# Mutations in a nanobody facing a Streptomyces acyl carrier protein

## The covered surface and the starting design

The binder covers a surface with two characters: an acidic helical face broken by small alanines, and neighboring loops that offer proline, glycine, phenylalanine and polar groups. The target is the acyl carrier protein from Streptomyces, possibly one domain of a longer chain. Proteins of this family carry growing acyl chains during fatty acid or polyketide synthesis. All structures and binding outcomes described here are computed, not measured in a laboratory.

Target, acyl carrier protein: MGKAYGVVADILVGKFQFTEGELSPGATLEEIDLDSLGRVEFALTLRESTGVPFGDDQITLDTTLGEIADAVEAAWGAGTAVAPR

Starting nanobody, the first reference: QVQLQESGGGLVQAGGSLRLSCAASGNFGFILRRGWYRQAPGKERELVASITSGGYTRYADSVKGRFTISRDNAKNTVYLQMNSLKPEDTAVYYCAAKFLSYGGPFSGPVLIYSYWGQGTQVTVSS

Residues are numbered sequentially along each chain shown, not by an antibody scheme.

In the starting model, the binder's CDR1 and CDR2 face the acidic helix. Arg33 forms a salt bridge with target Glu67, Leu32 lies against Glu67, Asp70 and Ala71, and Thr52 hydrogen-bonds to Asp70. Arg58 reaches Glu31 and the backbone of Gly26. From CDR3, Lys98 pairs with Asp62 and Glu67, while Val110 makes backbone hydrogen bonds with Pro53 and Gly55.

## Arg33Lys, Pro109Ile and Leu111Met

This candidate changes one CDR1 residue and two CDR3 residues. In the reference, Arg33 contacts Glu67 and forms a salt bridge with it, Pro109 lies on Gly55, and Leu111 makes only marginal contact with Gln58.

Record for the triple mutation. Predicted outcome: loss of affinity. The starting design remains the reference. None of the three new side chains is placed reliably. Lysine keeps the positive charge of arginine, so loss of charge is an unlikely explanation, and the three effects cannot be separated.

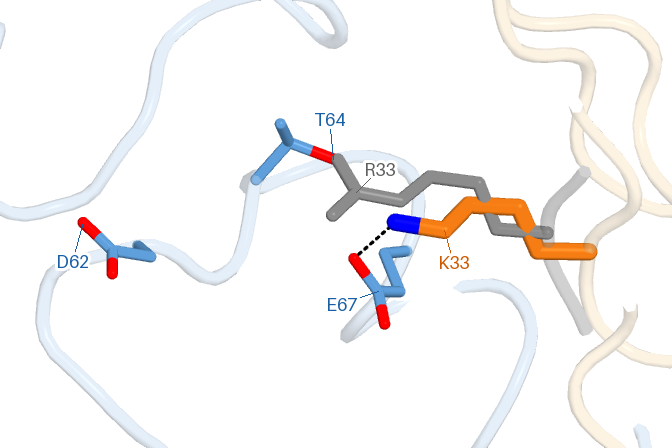
Close-up of Arg33Lys near target Asp62, Thr64 and Glu67, with the old side chain gray, the new one orange and the target's residues blue. Here and below, any dashes link polar atoms that lie close in one sampled model; the description keeps to bonds found in a majority of the models.

## Thr52Val, Thr57Val and Lys98Met

Two CDR2 threonines and a CDR3 lysine are replaced. Thr52 touches Glu67 and hydrogen-bonds to Asp70, Thr57 grazes Gly26, and Lys98 forms salt bridges with Asp62 and Glu67.

The triple mutation vs. the reference: predicted weaker. The reference is unchanged. The new contacts are uncertain, but the candidate gives up a positive charge and two hydroxyl groups, which probably suits an acidic surface poorly.

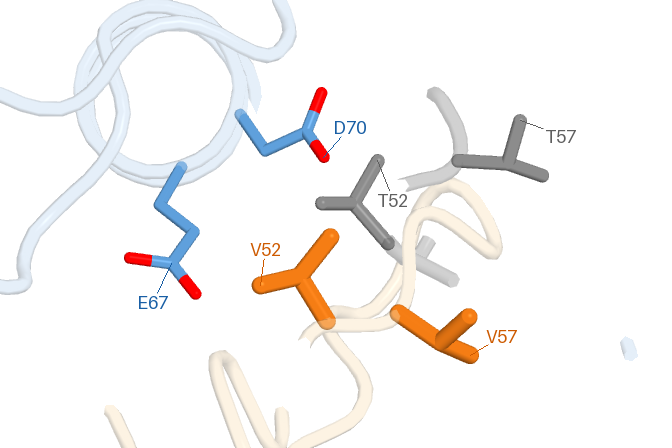
Close-up of Thr52Val and Thr57Val near target Glu67 and Asp70.

## Tyr102Trp

A single CDR3 mutation enlarges an aromatic side chain. Tyr102 rests on Pro53 and Ala75 of the target.

Following Tyr102Trp, this binder is predicted to bind the target less tightly, and the reference stands. The model does not settle on a dependable position for Trp102. Tryptophan is bulkier than tyrosine, so crowding is a possible reason.

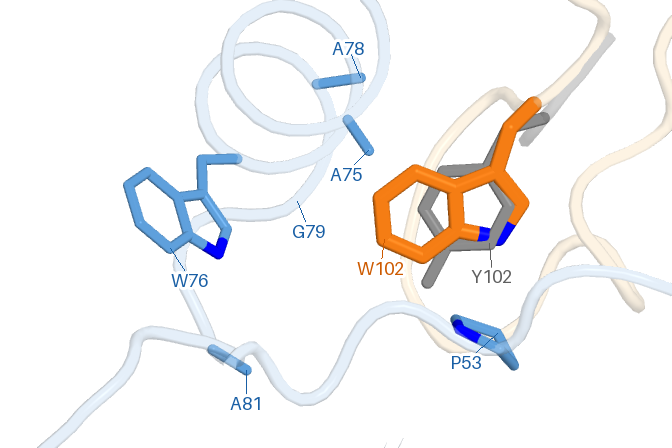
Close-up of Tyr102Trp near target Pro53, Ala75, Trp76, Ala78, Gly79 and Ala81.

## Leu100Val

This CDR3 mutation trims a hydrophobic side chain. Leu100 contacts Ala71 on the target's helix.

Leu100Val / the target: predicted unfavorable. The reference is retained. Val100 has no trustworthy pose. Being smaller, valine may cover Ala71 less well in this background, though the model cannot confirm it.

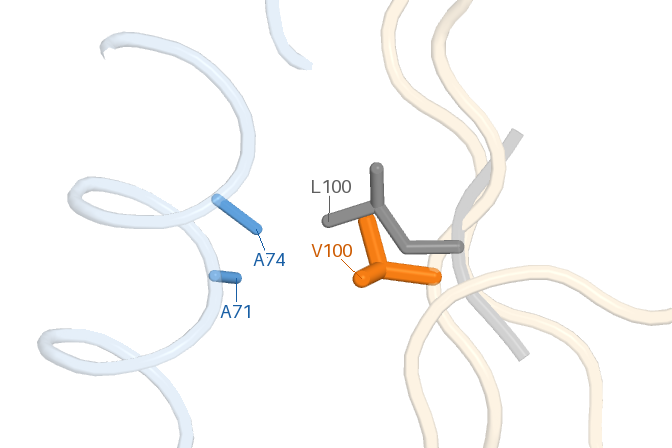
Close-up of Leu100Val near target Ala71 and Ala74.

## Gly29Leu, Phe99Val and Pro109Tyr

One CDR1 and two CDR3 residues change. Neither Gly29 nor Phe99 has a steady target contact; Pro109 lies on Gly55.

Record for the triple mutation. Predicted outcome: gain of affinity. This candidate becomes the reference. Tyr109 now covers Pro53 as well as Gly55, Leu29 just reaches Ala78, and Val99 still makes no steady contact. Elsewhere, Arg33 gains a hydrogen bond to the backbone of Asp62, Lys98 gains one to Thr63, and Tyr56 exchanges Gly66 for Gly26. Thr52 and the backbone of Gly54 lose their hydrogen bonds to Asp70. The larger aromatic surface at 109 may help, but no mutation is isolated.

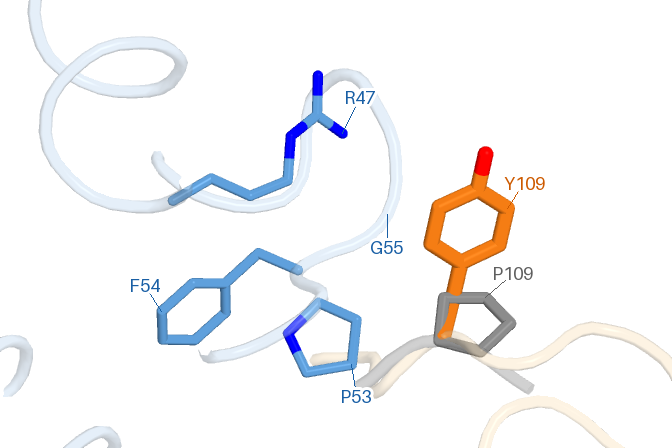
Close-up of Pro109Tyr near target Arg47, Pro53, Phe54 and Gly55.

## Tyr56Phe, Leu100Ile and Tyr102Phe

Two tyrosines lose their hydroxyl groups and a leucine becomes its isomer. In the reference, CDR2 Tyr56 covers Pro25 and Gly26, while Leu100 and Tyr102 in CDR3 contact Ala71 and Thr80.

The triple mutation vs. the reference: far weaker, by prediction. The reference is kept. No new side chain is confidently placed. All three replacements remain hydrophobic, so loss of a polar hydroxyl is one possible factor, but the cause cannot be assigned to a position.

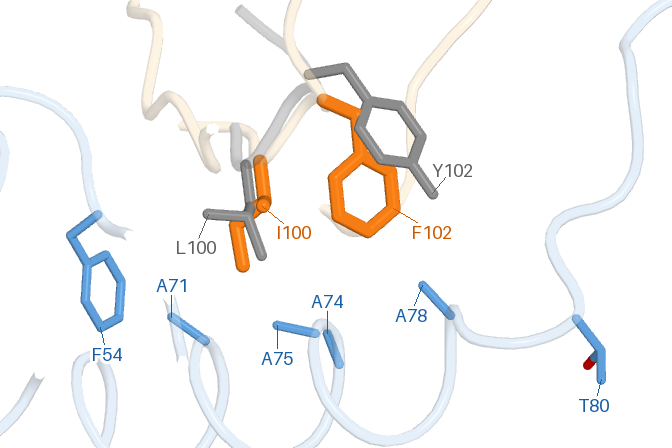
Close-up of Leu100Ile and Tyr102Phe near target Phe54, Ala71, Ala74, Ala75, Ala78 and Thr80.

## Ser53Asn and Val110Ile

This candidate pairs a CDR2 mutation with a CDR3 mutation. Ser53 hydrogen-bonds to Asp70. Val110 touches Phe54 and shares backbone hydrogen bonds with Pro53 and Gly55.

Following both mutations, the binder is expected to bind the target less tightly, so the reference does not change. Asn53 only grazes Asp70, without the hydrogen bond. Ile110 keeps the backbone pairing but contacts Pro53 and Ala75 in place of Phe54. The lost polar contact with Asp70 may contribute, as may the bulkier residue at 110.

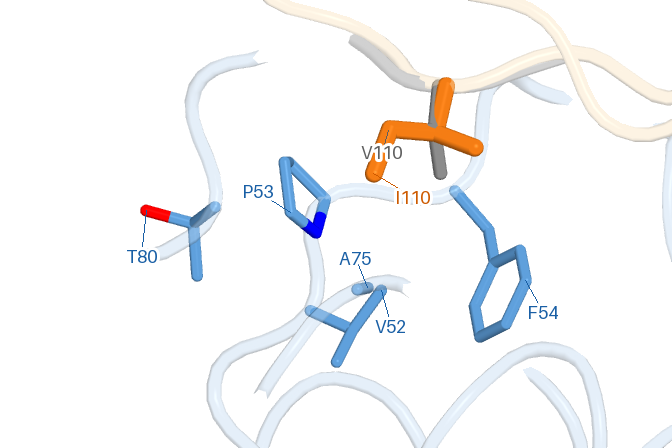
Close-up of Val110Ile near target Val52, Pro53, Phe54, Ala75 and Thr80.

## Phe30His and Tyr109Ile

Here a CDR1 phenylalanine and a CDR3 tyrosine are replaced. Phe30 lies on Asp70 and Ala74; Tyr109 covers Pro53 and Gly55.

Phe30His with Tyr109Ile / the target: predicted unfavorable. The reference holds. Neither new residue has a reliable pose. Isoleucine lacks the aromatic ring of tyrosine, which may weaken cover over Pro53 and Gly55, but the share due to His30 is unknown.

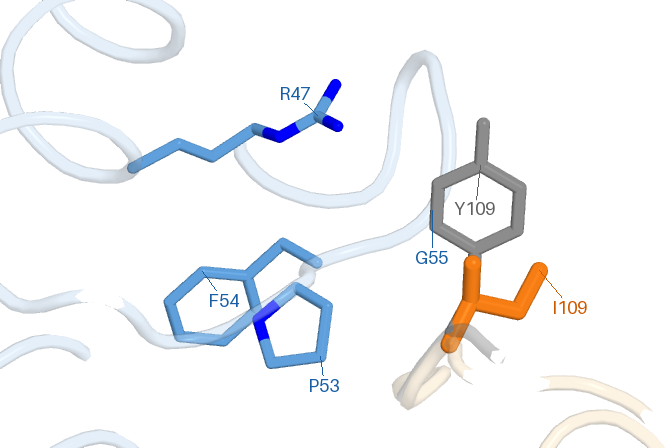
Close-up of Tyr109Ile near target Arg47, Pro53, Phe54 and Gly55.

## Leu100Val, Tyr102Phe and Ser114Asn

All three mutations lie in CDR3. Leu100 contacts Ala71, Tyr102 contacts Thr80, and Ser114 has no steady target contact.

Record for the triple mutation. Predicted outcome: gain of affinity. This candidate is the new reference. Val100 keeps the contact with Ala71, whereas Phe102 and Asn114 make no steady contact. Val110 gains contact with Val52, and Lys98 loses its salt bridge with Glu67. These mixed changes do not clearly explain the gain. Leu100Val alone was predicted unfavorable in the starting design, so its effect appears to depend on background.

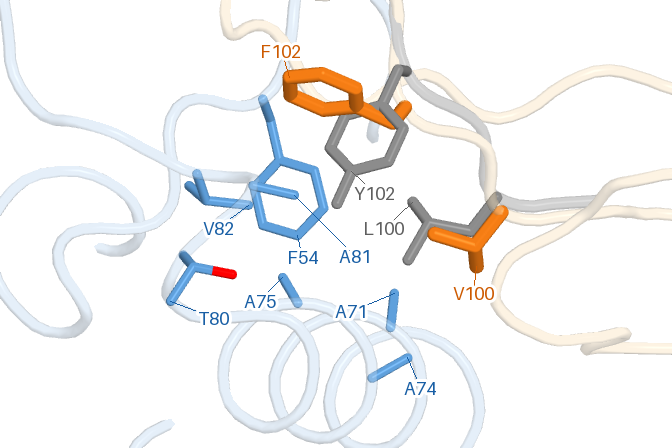
Close-up of Leu100Val and Tyr102Phe near target Phe54, Ala71, Ala74, Ala75, Thr80, Ala81 and Val82.

## Phe30Lys

A single CDR1 mutation exchanges an aromatic residue for a charged one. Phe30 lies on Asp70 and Ala74.

Phe30Lys vs. the reference: predicted stronger. The candidate is carried forward as the reference. Lys30 retains contact with Ala74, though not with Asp70, and Lys98 contacts Thr63 without its former hydrogen bond. No salt bridge appears at position 30, but a positive charge near this acidic face is a plausible benefit.

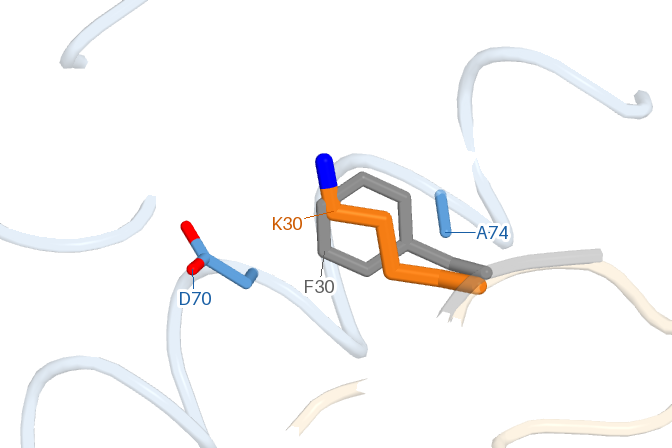
Close-up of Phe30Lys near target Asp70 and Ala74.

## Leu29Met, Val100Phe and Ile112Val

One CDR1 and two CDR3 hydrophobic residues change size or shape. Leu29 contacts Ala78 and Val100 contacts Ala71. Ile112 touches Phe54 and Gln58, and its backbone hydrogen-bonds to Gln58.

Following these mutations, the binder is predicted to bind the target far less tightly. The reference is not replaced. The model fixes none of the three new side chains with confidence. Phenylalanine is much larger than valine and may crowd the surface around Ala71, but the other two mutations could also matter.

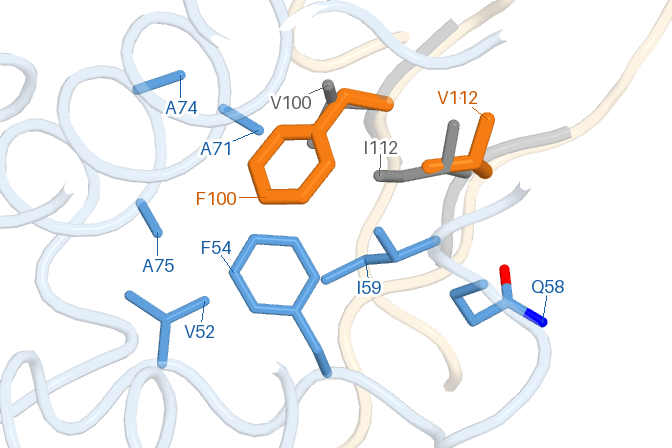
Close-up of Val100Phe and Ile112Val near target Val52, Phe54, Gln58, Ile59, Ala71, Ala74 and Ala75.

## Arg33His and Phe102Gln

This candidate alters CDR1 and CDR3. Arg33 forms salt bridges with Asp62 and Glu67, hydrogen-bonds to the backbone of Asp62 and lies against Glu67. Phe102 contacts Thr80.

Arg33His with Phe102Gln / the target: predicted strongly unfavorable. The reference stays in place. His33 only brushes Glu67, while Gln102 still touches Thr80. Lys98 gains a salt bridge with Glu67 and a hydrogen bond to the backbone of Asp62, but Thr52 loses Glu67 and Tyr56 loses Pro25 and Gly26. Histidine is shorter than arginine and often uncharged, a likely handicap beside two acids.

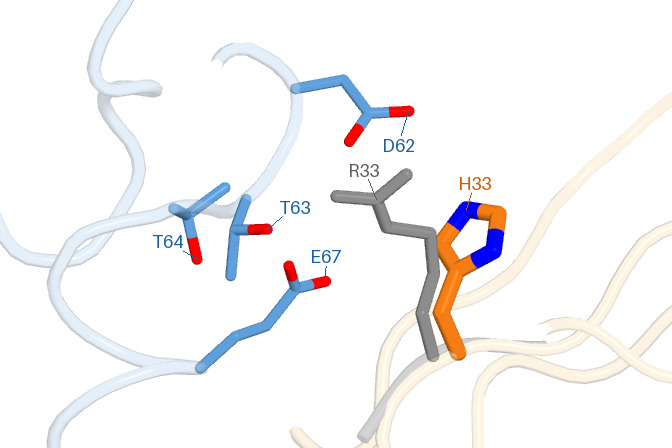
Close-up of Arg33His near target Asp62, Thr63, Thr64 and Glu67.

## Leu29Ile, Tyr56Ser and Ile112Leu

The mutations fall in CDR1, CDR2 and CDR3. Leu29 contacts Ala78, and Tyr56 covers Pro25 and Gly26. Ile112 touches Phe54 and Gln58 and hydrogen-bonds to Gln58 through its backbone.

Record for the triple mutation. Predicted outcome: large loss of affinity. The reference remains as before. Ile29 reaches Ala74 and Ala78, but Ser56 has no steady contact, and Leu112 keeps only the backbone hydrogen bond. Arg33 and Thr52 no longer lie against Glu67, and Ser53 loses its hydrogen bond to Asp70. Serine is too small to replace the broad surface of tyrosine, which probably contributes.

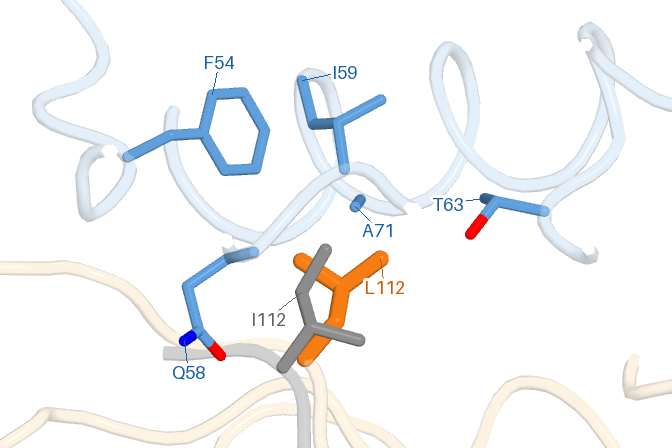
Close-up of Ile112Leu near target Phe54, Gln58, Ile59, Thr63 and Ala71.

## Arg34Met and Pro105Gly

Arg34 is in CDR1 and Pro105 in CDR3. Neither has a steady contact with the target.

The double mutation vs. the reference: predicted stronger. The candidate becomes the reference. Met34 and Gly105 also lack steady contacts, though Phe102 gains one with Ala78. The contacts do not show why the prediction improves or which mutation matters more.

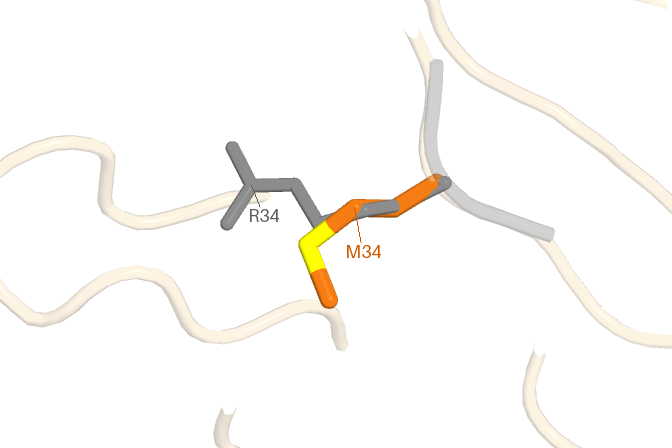
Close-up of Arg34Met, with no target residue close enough to be drawn.

## Leu111Ser and Tyr113Ser

Both mutations are in CDR3. Leu111 contacts Gln58, whereas Tyr113 has no steady target contact.

Following this pair, the binder is predicted to bind the target about as tightly as the reference, which is retained. Ser111 only skims Gln58, Ser113 remains without steady contact, and Phe102 loses Ala78. Leu111 may therefore contribute little in this background, although one mutation could offset the other.

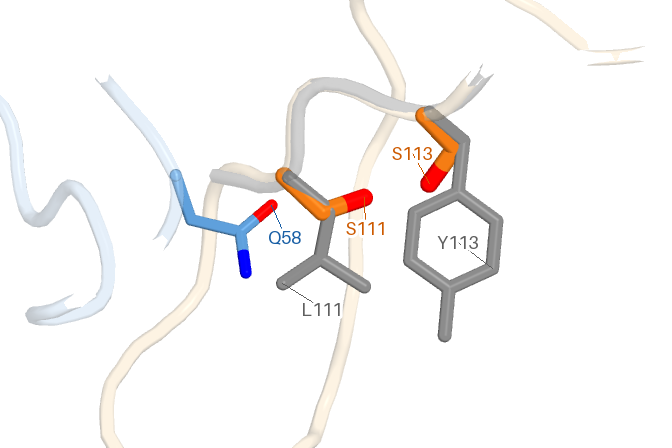
Close-up of Leu111Ser and Tyr113Ser near target Gln58.

## Arg58Lys, Ser107Gly and Tyr113Ser

This candidate changes one CDR2 and two CDR3 residues. Arg58 forms a salt bridge with Glu31 and hydrogen-bonds to the backbone of Gly26. Ser107 and Tyr113 have no steady contacts.

The triple mutation / the target: no clear effect predicted. The reference does not move. Lys58 preserves the salt bridge but not the hydrogen bond, Gly107 and Ser113 stay without steady contact, and Phe102 again loses Ala78. The retained positive charge may explain why Lys58 is tolerated.

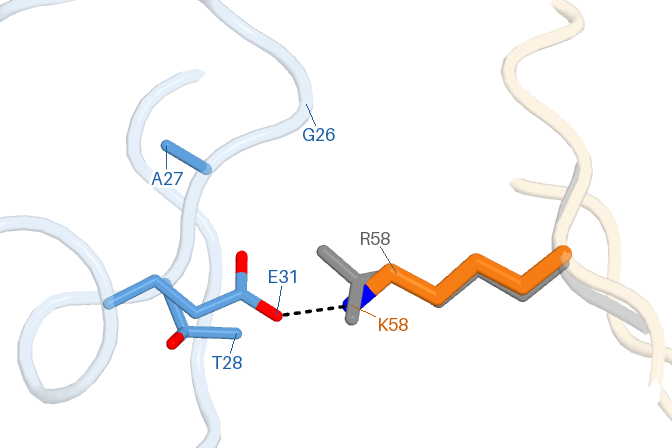
Close-up of Arg58Lys near target Gly26, Ala27, Thr28 and Glu31.

## Phe106Gly and Leu111Ser

Two CDR3 side chains are reduced. Phe106 has no steady target contact, and Leu111 lies on Gln58.

Record for the double mutation. Predicted outcome: large loss of affinity. The reference is preserved. Ser111 still contacts Gln58, while Arg33 loses its salt bridge with Asp62. Since Leu111Ser was roughly neutral alongside Tyr113Ser, Phe106Gly is the likelier source of harm, perhaps because glycine makes the loop more flexible. The pair does not prove it.

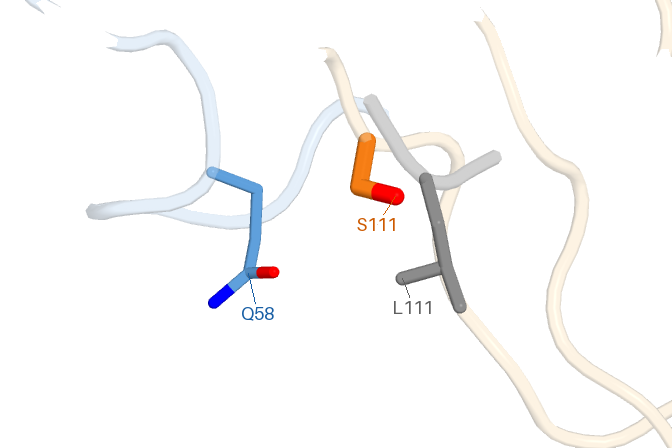
Close-up of Leu111Ser near target Gln58.

## Leu111Phe

A single CDR3 mutation introduces an aromatic ring. Leu111 contacts Gln58.

Leu111Phe vs. the reference: predicted stronger. The candidate is adopted as the reference. Phe111 covers Gly55 as well as Gln58, and Lys30 gains contact with Asp70. Ile112 loses its side-chain contacts with Phe54 and Gln58. The larger aromatic surface plausibly outweighs that loss.

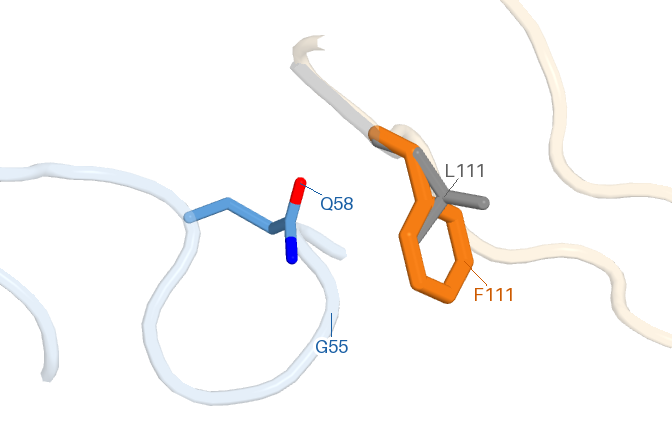
Close-up of Leu111Phe near target Gly55 and Gln58.

## Leu32Ile, Thr52Lys and Tyr56Ala

One CDR1 and two CDR2 residues change. Leu32 contacts Glu67, Asp70 and Ala71; Thr52 contacts Glu67; Tyr56 covers Pro25 and Gly26.

Following these mutations, the binder is predicted to bind the target far less tightly. The reference is unchanged. None of the replacements has a dependable pose. Lys52 adds positive charge near acids, so charge alone does not account for the result. The loss of tyrosine's large surface at 56 is one possible cause.

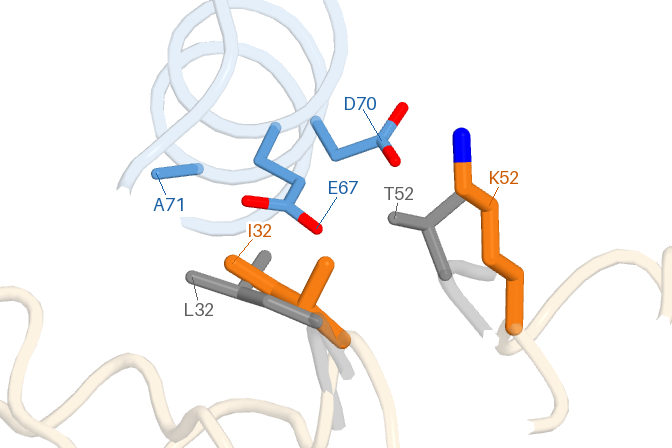
Close-up of Leu32Ile and Thr52Lys near target Glu67, Asp70 and Ala71.

## The best design

The overall best is the candidate created by Leu111Phe. Relative to the starting design it carries Gly29Leu, Phe30Lys, Arg34Met, Phe99Val, Leu100Val, Tyr102Phe, Pro105Gly, Pro109Tyr, Leu111Phe and Ser114Asn. It is predicted to bind far more strongly than the start, and its interface is modelled with confidence.

Best design: QVQLQESGGGLVQAGGSLRLSCAASGNFLKILRMGWYRQAPGKERELVASITSGGYTRYADSVKGRFTISRDNAKNTVYLQMNSLKPEDTAVYYCAAKVVSFGGGFSGYVFIYNYWGQGTQVTVSS

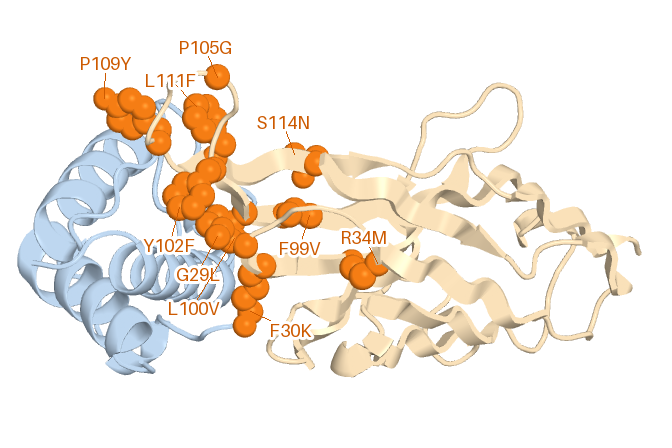
The whole final complex, with the target pale blue, the binder pale orange and the side chains that differ from the start shown as orange spheres.

## What this target wants from a binder

The predictions favor positive side chains facing the target's acids. Arg33 meets Asp62 and Glu67, Lys98 meets Asp62, and Arg58 meets Glu31. Lysine at 58 appears tolerated, whereas every group of mutations that altered Arg33 or Lys98 scored worse in prediction. Lys30 is the clearest case, because Phe30Lys was tested alone and improved the prediction. Positive charge is not welcome everywhere, however: Thr52Lys belonged to a strongly unfavorable group.

Around the loop at Pro53, Gly55 and Gln58, the predictions favor aromatic surface. Phe111 is supported by a single mutation; Tyr109 is supported less directly, since it arrived with two others. Val110 supplies backbone pairing and hydrophobic contact, and the one attempt to enlarge it, made together with Ser53Asn, was unfavorable. Near Ala71, Val100 works in the final background but not in the starting one, so small hydrophobic residues there should be judged in context.

Tyr56 deserves caution. Phenylalanine, serine and alanine each appeared there in strongly unfavorable groups, so keeping tyrosine over Pro25 and Gly26 is prudent, though its own contribution was never isolated. The same doubt applies to Leu32, Thr52 and Ile112, whose replacements all came in unfavorable combinations. Residues without target contacts also matter: Arg34Met and Pro105Gly together improved the prediction, while Phe106Gly is suspected of harming it. The predictions therefore favor preserving the charged contacts, adding aromatic cover at the Pro53 to Gln58 loop, and avoiding several simultaneous changes at established contacts.